# Reading a nanobody interface, mutation by mutation

The target, a DUF4384 domain-containing protein from Planktothrix agardhii: MILITVTQNIFTRFNFKTLNSMTHPQLWNELKTKTTAKNKMGVVLAGNVGHLGMRHKTPNLYLDTVPINSDIWLKINLEQPGHLILLEREPSGVMCCICPSEYAPQFQVKPGETTLPQYPPSPYPVFTATEEGQEQMLAVITPDKPSLHWLEKSQQEALELDHQHLYELLTYVEGRSDSQVFYTEYQVVDVLKTV

The starting binder, a 121-residue nanobody: QVQLVESGGGVVQPGRSLRLSCAASGFTFSGSLMGWYRQAPGKQRELVASIFEPANLTYYADSVKGRFTISRDNSKNTMYLQMNSLKPEDTAVYYCAKIINPLRRGAVAVWGQGTQVTVSS

The site centres on a target loop carrying Tyr119, Pro123, Tyr124, Pro125 and Val126, which runs into a strand at Phe127 and Thr128. The nanobody's first two binding loops, CDR1 and CDR2, lie against that target loop. The third, CDR3, follows the strand and reaches the target's Tyr103, Met137 and Glu90.

All structures and outcomes here are computed predictions, not measurements. Residues are numbered sequentially along each chain, without an antibody numbering scheme. Each design is built on, and compared with, the best one so far, called the reference.

## 1. Position 33

With asparagine in place of Leu33, the nanobody is predicted to bind far worse than the reference. This CDR1 leucine rests on the target's Pro125 and Val126, whereas the mutant cannot be placed reliably. A polar amide is probably a poor partner for those nonpolar side chains, and leucine stays.

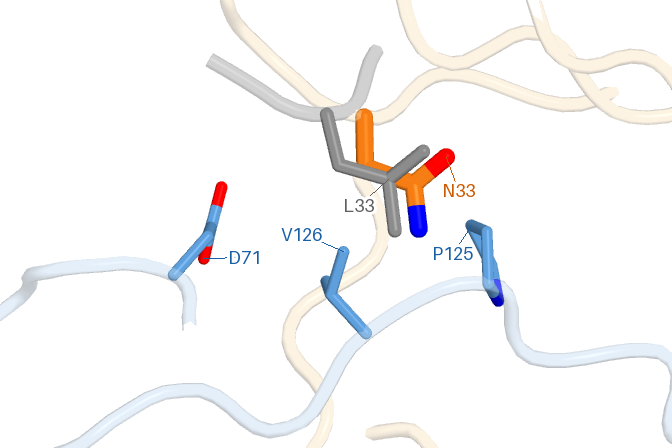
Asparagine in place of Leu33 near target Asp71, Pro125 and Val126, with the old side chain gray, the new one orange and the target's residues blue. Each close-up shows one of several predicted models, with close polar atoms joined by dashes; a bond that most other predictions lack is treated as absent in the text.

## 2. Position 100

Asparagine in place of Ile100 likely makes the binder neither tighter nor looser. Both side chains lie against the target's Thr128, suggesting that this CDR3 position does not need a hydrophobic residue. The reference is unchanged.

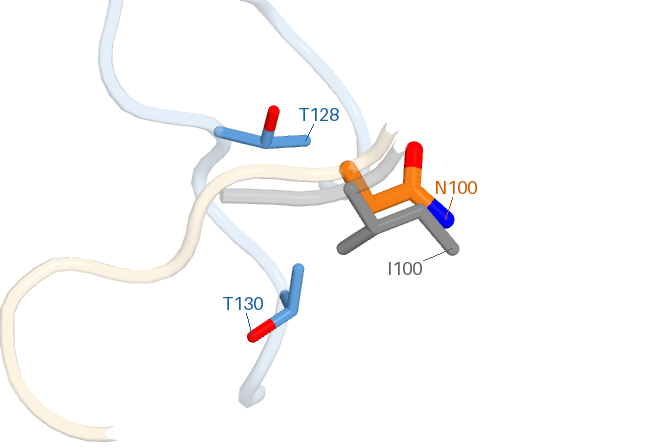
Asparagine in place of Ile100, beside target Thr128 and Thr130.

## 3. Positions 101 and 102

Glutamate in place of Asn101, with aspartate in place of Pro102, is predicted to lower affinity sharply. In the reference, Asn101 touches the target's Tyr103 and Tyr124 and hydrogen-bonds to its Val126 backbone, while Pro102 meets target Thr130.

The mutant has no dependable bound structure and is dropped. Adjacent negative charges may be costly to bury, and losing proline may loosen CDR3.

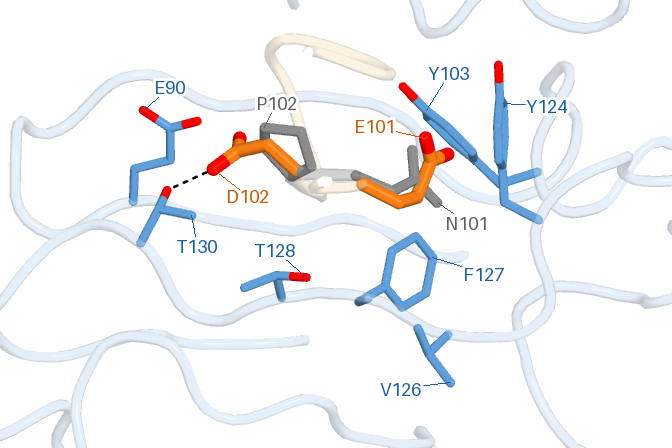
Glutamate and aspartate in place of Asn101 and Pro102, near target Tyr103, Tyr124, Val126 and Thr130.

## 4. Positions 103 and 105

The binder with asparagine in place of Leu103 and isoleucine in place of Arg105 is expected to underperform the reference. Leu103 nestles among the target's Glu88, Phe127 and Met137, while Arg105 only grazes target Tyr103. Lost hydrophobic packing is a plausible cause, but the mutant's placement is too uncertain to tell. Neither mutation is kept.

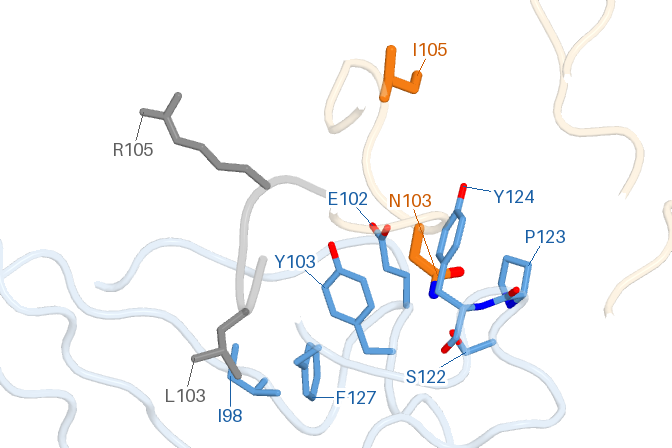
Asparagine and isoleucine in place of Leu103 and Arg105, overlaid on the reference pose near target Ile98, Tyr103 and Phe127.

## 5. Position 52

With tyrosine in place of Phe52, predicted affinity goes up. The CDR2 phenylalanine sits against the target's Ala46, Pro125 and Val126. Tyrosine keeps the proline and valine contacts and adds a hydrogen bond to target Asp71.

Its hydroxyl seems to suit the polar edge of this nonpolar patch, although binder Leu33 loses touch with target Val126 and binder Asn101 gives up a backbone bond to target Thr128. This design becomes the reference.

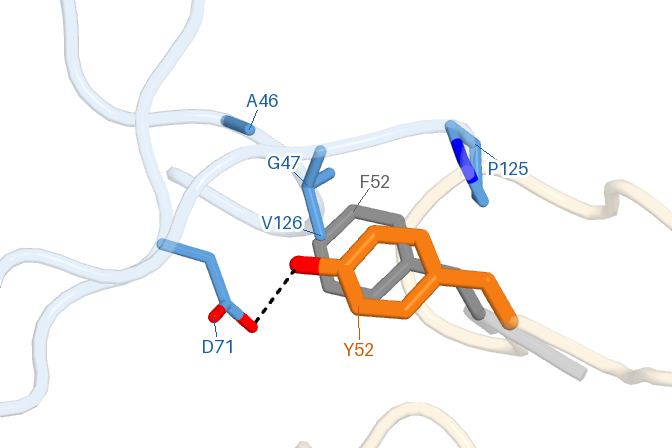
Tyrosine in place of Phe52, with target Ala46, Asp71, Pro125 and Val126.

## 6. Positions 57 and 106

With serine in place of Leu57 and isoleucine in place of Gly106, modelled binding is far worse. Serine still meets the target's Tyr119 and Pro125, but offers less nonpolar surface. Isoleucine trades glycine's backbone hydrogen bond to target Tyr103 for packing on that residue and target Tyr124, which binder Ala107 no longer reaches. Either mutation could be responsible, and both are discarded.

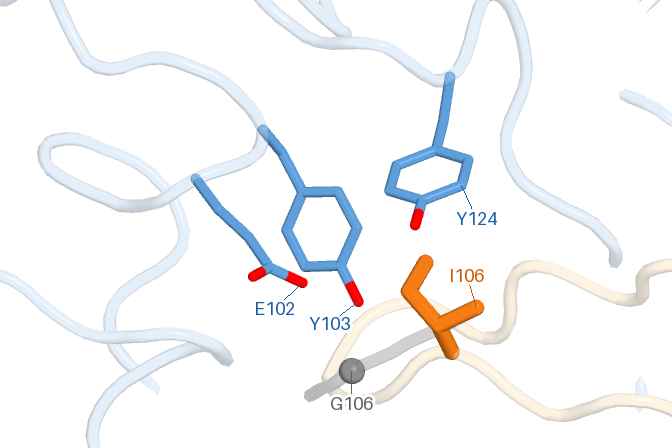
Isoleucine in place of Gly106, near target Glu102, Tyr103 and Tyr124.

## 7. Positions 100 and 105

Glutamine in place of Ile100, with glycine in place of Arg105, is predicted to make a tighter binder. Glutamine keeps the contact with target Thr128, adds Thr130 and hydrogen-bonds to Asn69. Glycine, like the arginine, hardly touches target Tyr103.

Elsewhere, binder Leu33 and Tyr37 engage target Tyr124 and binder Asn101 regains its backbone bond, while the binder's Tyr52 and Gly106 lose their hydrogen bonds. Glutamine's reach may offer what the shorter asparagine cannot, but the credit belongs to the pair. Both carry forward.

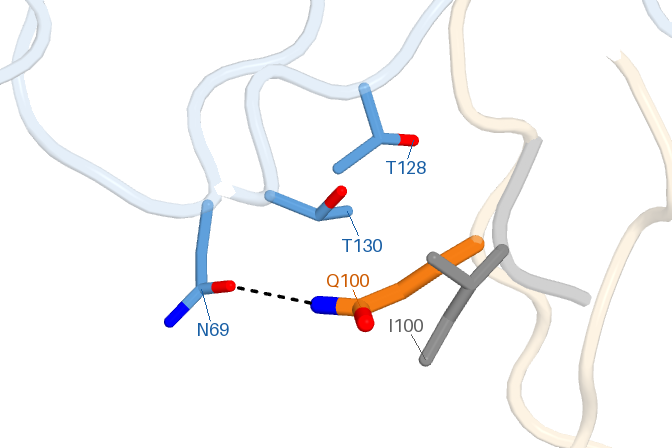
Glutamine in place of Ile100, with target Asn69, Thr128 and Thr130.

## 8. Positions 54 and 101

Phenylalanine in place of both Pro54 and Asn101 is computed to be affinity-lowering. Where proline only brushes target Gly47, the new ring packs against it and Trp73. Phe101 lies along target Tyr124, Pro125 and Val126, losing asparagine's side-chain hydrogen bond and its contact with target Tyr103.

The nanobody shifts, perhaps to accommodate the rings. Its Lys98 gains a salt bridge to target Asp71, but its Leu33 and Tyr37 let go of target Tyr124. The reference stands.

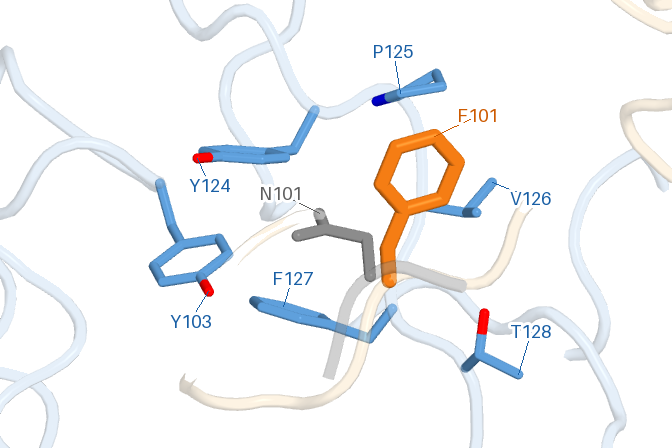
Phenylalanine in place of Asn101, among target Tyr103, Tyr124, Pro125 and Val126.

## 9. Positions 57 and 101

The binder with isoleucine in place of Leu57 and histidine in place of Asn101 falls far short of the reference in predicted binding. Isoleucine holds target Tyr119 but loses Pro125. Histidine keeps the backbone bonds to target Thr128 but loses the Tyr103 contact and the bond to Val126.

Binder Leu33 and Tyr37 again release target Tyr124, hinting that a ring fits poorly at 101, though position 57 may contribute. Neither mutation stays.

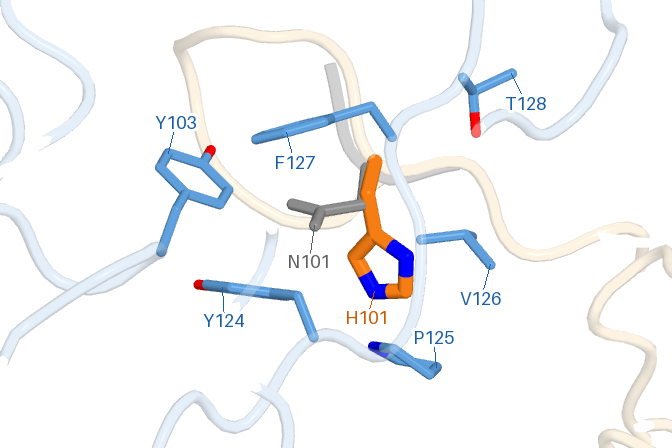
Histidine in place of Asn101, near target Tyr103, Tyr124, Val126 and Thr128.

## 10. Positions 32 and 102

With asparagine in place of Ser32 and threonine in place of Pro102, computed affinity goes down. Position 32 makes no lasting target contact either way. Threonine packs against target Thr130, which proline only skims in this reference, and adds a backbone bond to target Tyr103.

Other contacts come and go: binder Tyr52 regains its bond to target Asp71, while binder Gln100 loses its bond to Asn69. These exchanges do not clearly explain the decline, and the pair is dropped.

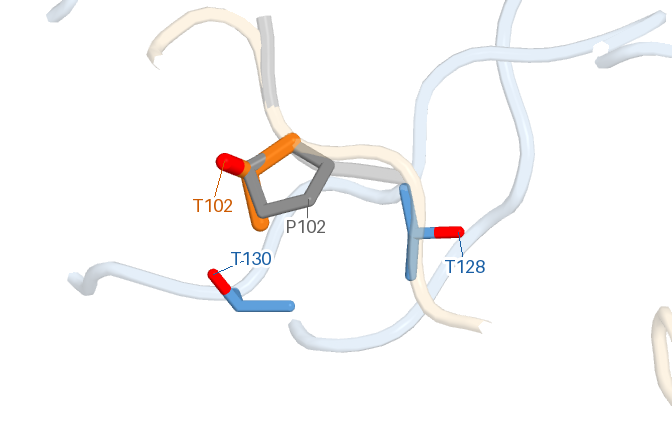
Threonine in place of Pro102, beside target Thr128 and Thr130.

## 11. Position 99

With glycine in place of Ile99, the nanobody is expected to bind far worse. Isoleucine presses against the target's Tyr124, and without it no convincing binding arrangement emerges. Glycine removes that nonpolar support and may also make the base of CDR3 too flexible. Ile99 remains.

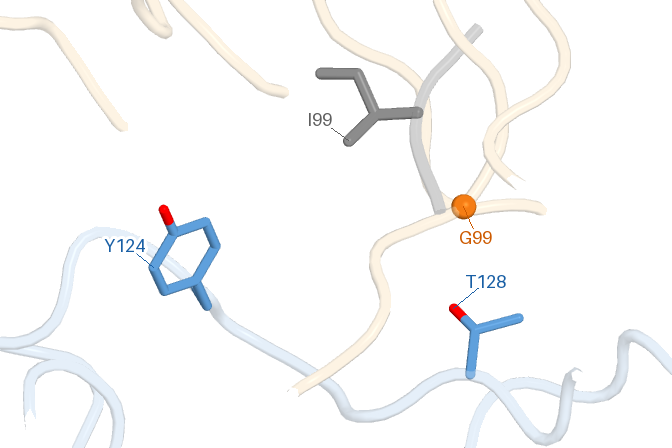
Glycine in place of Ile99, near target Tyr124 and Thr128.

## 12. Positions 100 and 101

Arginine in place of Gln100, with alanine in place of Asn101, is predicted to make a looser binder. Arginine still touches target Thr128 and Thr130 but lacks the bond to Asn69. Alanine preserves the backbone bonds and the contact with target Tyr124, yet reaches neither Tyr103 nor Val126. Either set of losses could matter, and the reference holds.

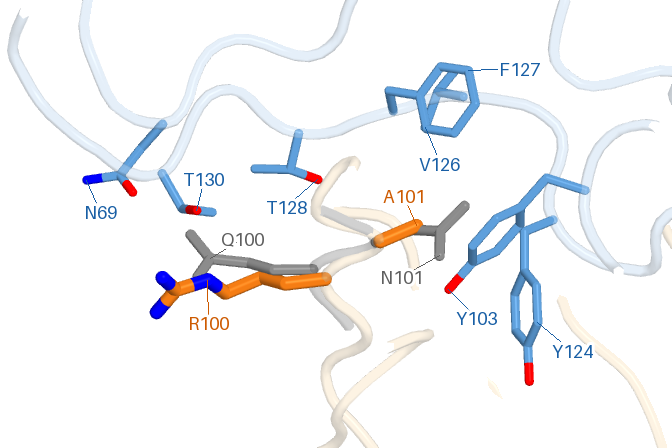
Arginine and alanine in place of Gln100 and Asn101, with target Asn69, Tyr103, Tyr124 and Thr128.

## 13. Position 101

Leucine in place of Asn101 is modelled as affinity-enhancing. It gives up the hydrogen bond to target Val126, retains the contacts with Tyr103, Tyr124 and Thr128, and adds Phe127. Binder Tyr52 also recovers its bond to target Asp71.

This aromatic enclosure apparently prefers a nonpolar side chain of roughly asparagine's size. Alanine may be too small, rings too bulky and glutamate too polar, although each of those comes with a second mutation. Leucine joins the reference.

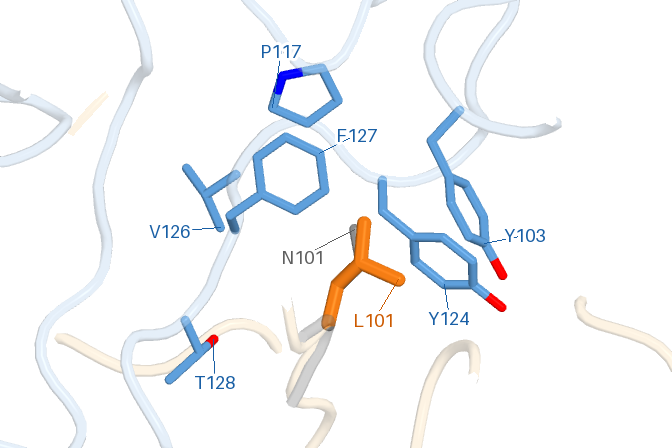
Leucine in place of Asn101, among target Tyr103, Tyr124, Phe127 and Thr128.

## 14. Positions 31 and 107

The binder with glutamate in place of Gly31 and valine in place of Ala107 is predicted to outbind the reference. Position 31 scarcely touches target Asp71 before or after, and position 107 stays on target Tyr124. Binder Leu103 picks up target Leu74, while binder Tyr59 loses a backbone bond to Tyr119.

Valine may cover the target's Tyr124 ring more fully, but the contacts do not settle which mutation helps. Both are kept.

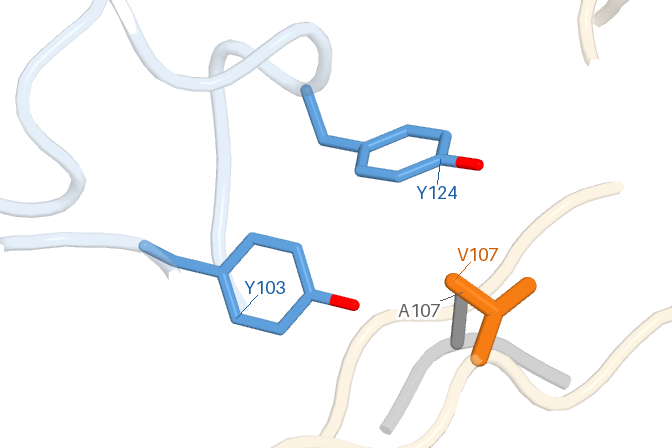
Valine in place of Ala107, beside target Tyr103 and Tyr124.

## 15. Positions 101 and 103

With isoleucine in place of both Leu101 and Leu103, predicted affinity holds steady. Ile101 reproduces leucine's contacts, and Ile103 exchanges target Leu74 for Ile72 and Ile98. A new salt bridge from binder Arg104 to target Glu160 brings no evident net gain. Both sites seem to accept either branching pattern, and the reference keeps its leucines.

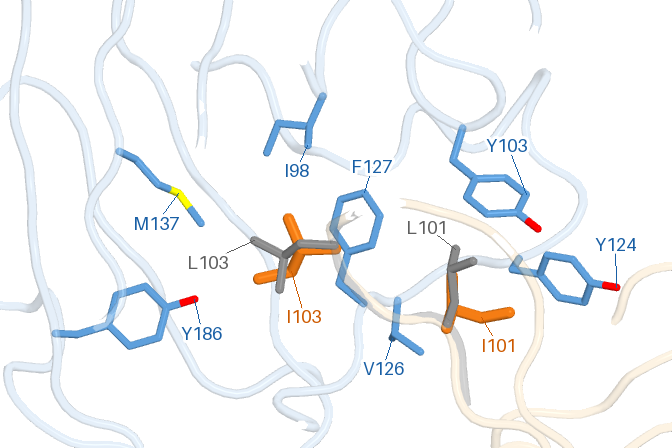
Isoleucine in place of Leu101 and Leu103, near target Ile98, Tyr124, Phe127 and Met137.

## 16. Position 52

With aspartate in place of Tyr52, computed binding is far worse. Tyrosine covers the target's Ala46, Pro125 and Val126 and bonds to Asp71, while the mutant yields no trustworthy complex. Aspartate removes the ring and would put a negative charge near target Asp71, probably adding repulsion to lost packing. Tyrosine stays.

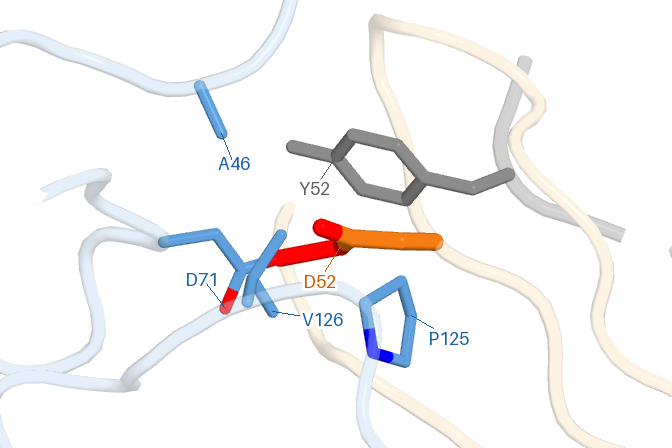
Aspartate in place of Tyr52, with target Ala46, Asp71, Pro125 and Val126.

## 17. Position 103

Isoleucine in place of Leu103, on its own, likely leaves binding neither tighter nor looser. It again swaps target Leu74 for Ile72 and Ile98 while holding Glu88, Phe127 and Met137. Binder Leu101 loses a backbone bond to target Thr128 at no apparent cost. Similar hydrophobic bulk seems sufficient, and the reference is unchanged.

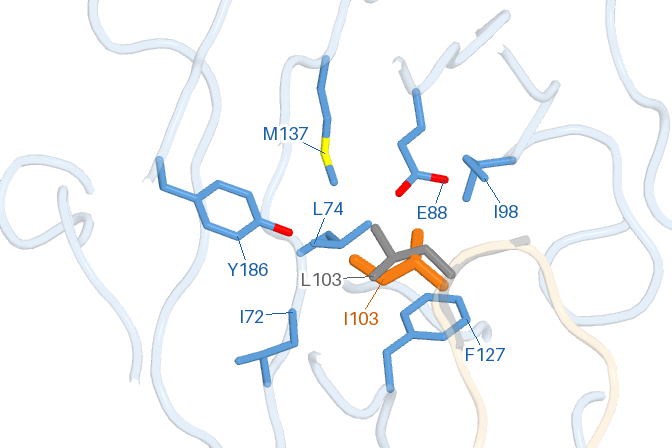
Isoleucine in place of Leu103, among target Ile72, Leu74, Ile98, Phe127 and Met137.

## 18. Positions 103 and 104

Histidine in place of Leu103, with valine in place of Arg104, is predicted to lower affinity greatly. In the reference, leucine fills a largely nonpolar pocket, and arginine lies against target Cys96 and forms a salt bridge with Glu90. The mutant's binding position is unresolved. Histidine may be too polar for the pocket and valine cannot pair with the acid, but their effects are not separated. Both are rejected.

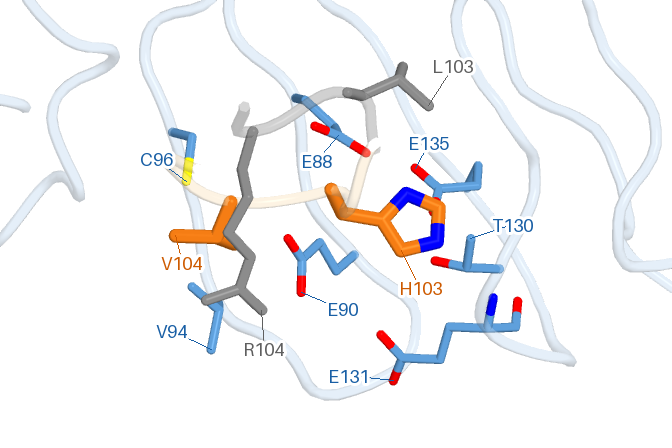
Histidine and valine in place of Leu103 and Arg104, near target Glu88, Glu90 and Cys96.

## What this target wants

The best design overall is design 14: QVQLVESGGGVVQPGRSLRLSCAASGFTFSESLMGWYRQAPGKQRELVASIYEPANLTYYADSVKGRFTISRDNSKNTMYLQMNSLKPEDTAVYYCAKIQLPLRGGVVAVWGQGTQVTVSS

It carries Glu31, Tyr52, Gln100, Leu101, Gly105 and Val107. Its interface is modelled with confidence, and it is predicted to bind far better than the starting nanobody.

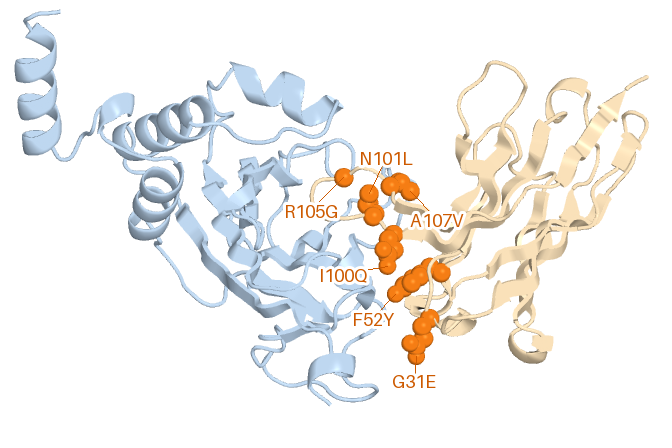
The final complex, with the target pale blue, the binder pale orange and side chains that differ from the start as orange spheres.

The predictions favor nonpolar cover for the target's Tyr124 and Pro125, supplied by binder Leu33, Leu57, Ile99 and Val107. At binder position 52, they favor an aromatic ring whose hydroxyl can reach target Asp71.

In CDR3, they favor leucine or isoleucine at both 101 and 103, with the backbone of 101 bonded to target Thr128. Binder position 100 tolerates a polar side chain, and glutamine there can reach target Asn69. Binder Arg104 appears worth keeping opposite target Glu90, though it is never changed alone.

The clearest things to avoid in the binder are asparagine at 33, aspartate at 52 and glycine at 99. Paired mutations also argue, less directly, against rings, an acid or alanine at 101 and polar residues at 103. Across these predictions, a side chain that suits its surroundings in size and polarity seems to matter more than any individual hydrogen bond.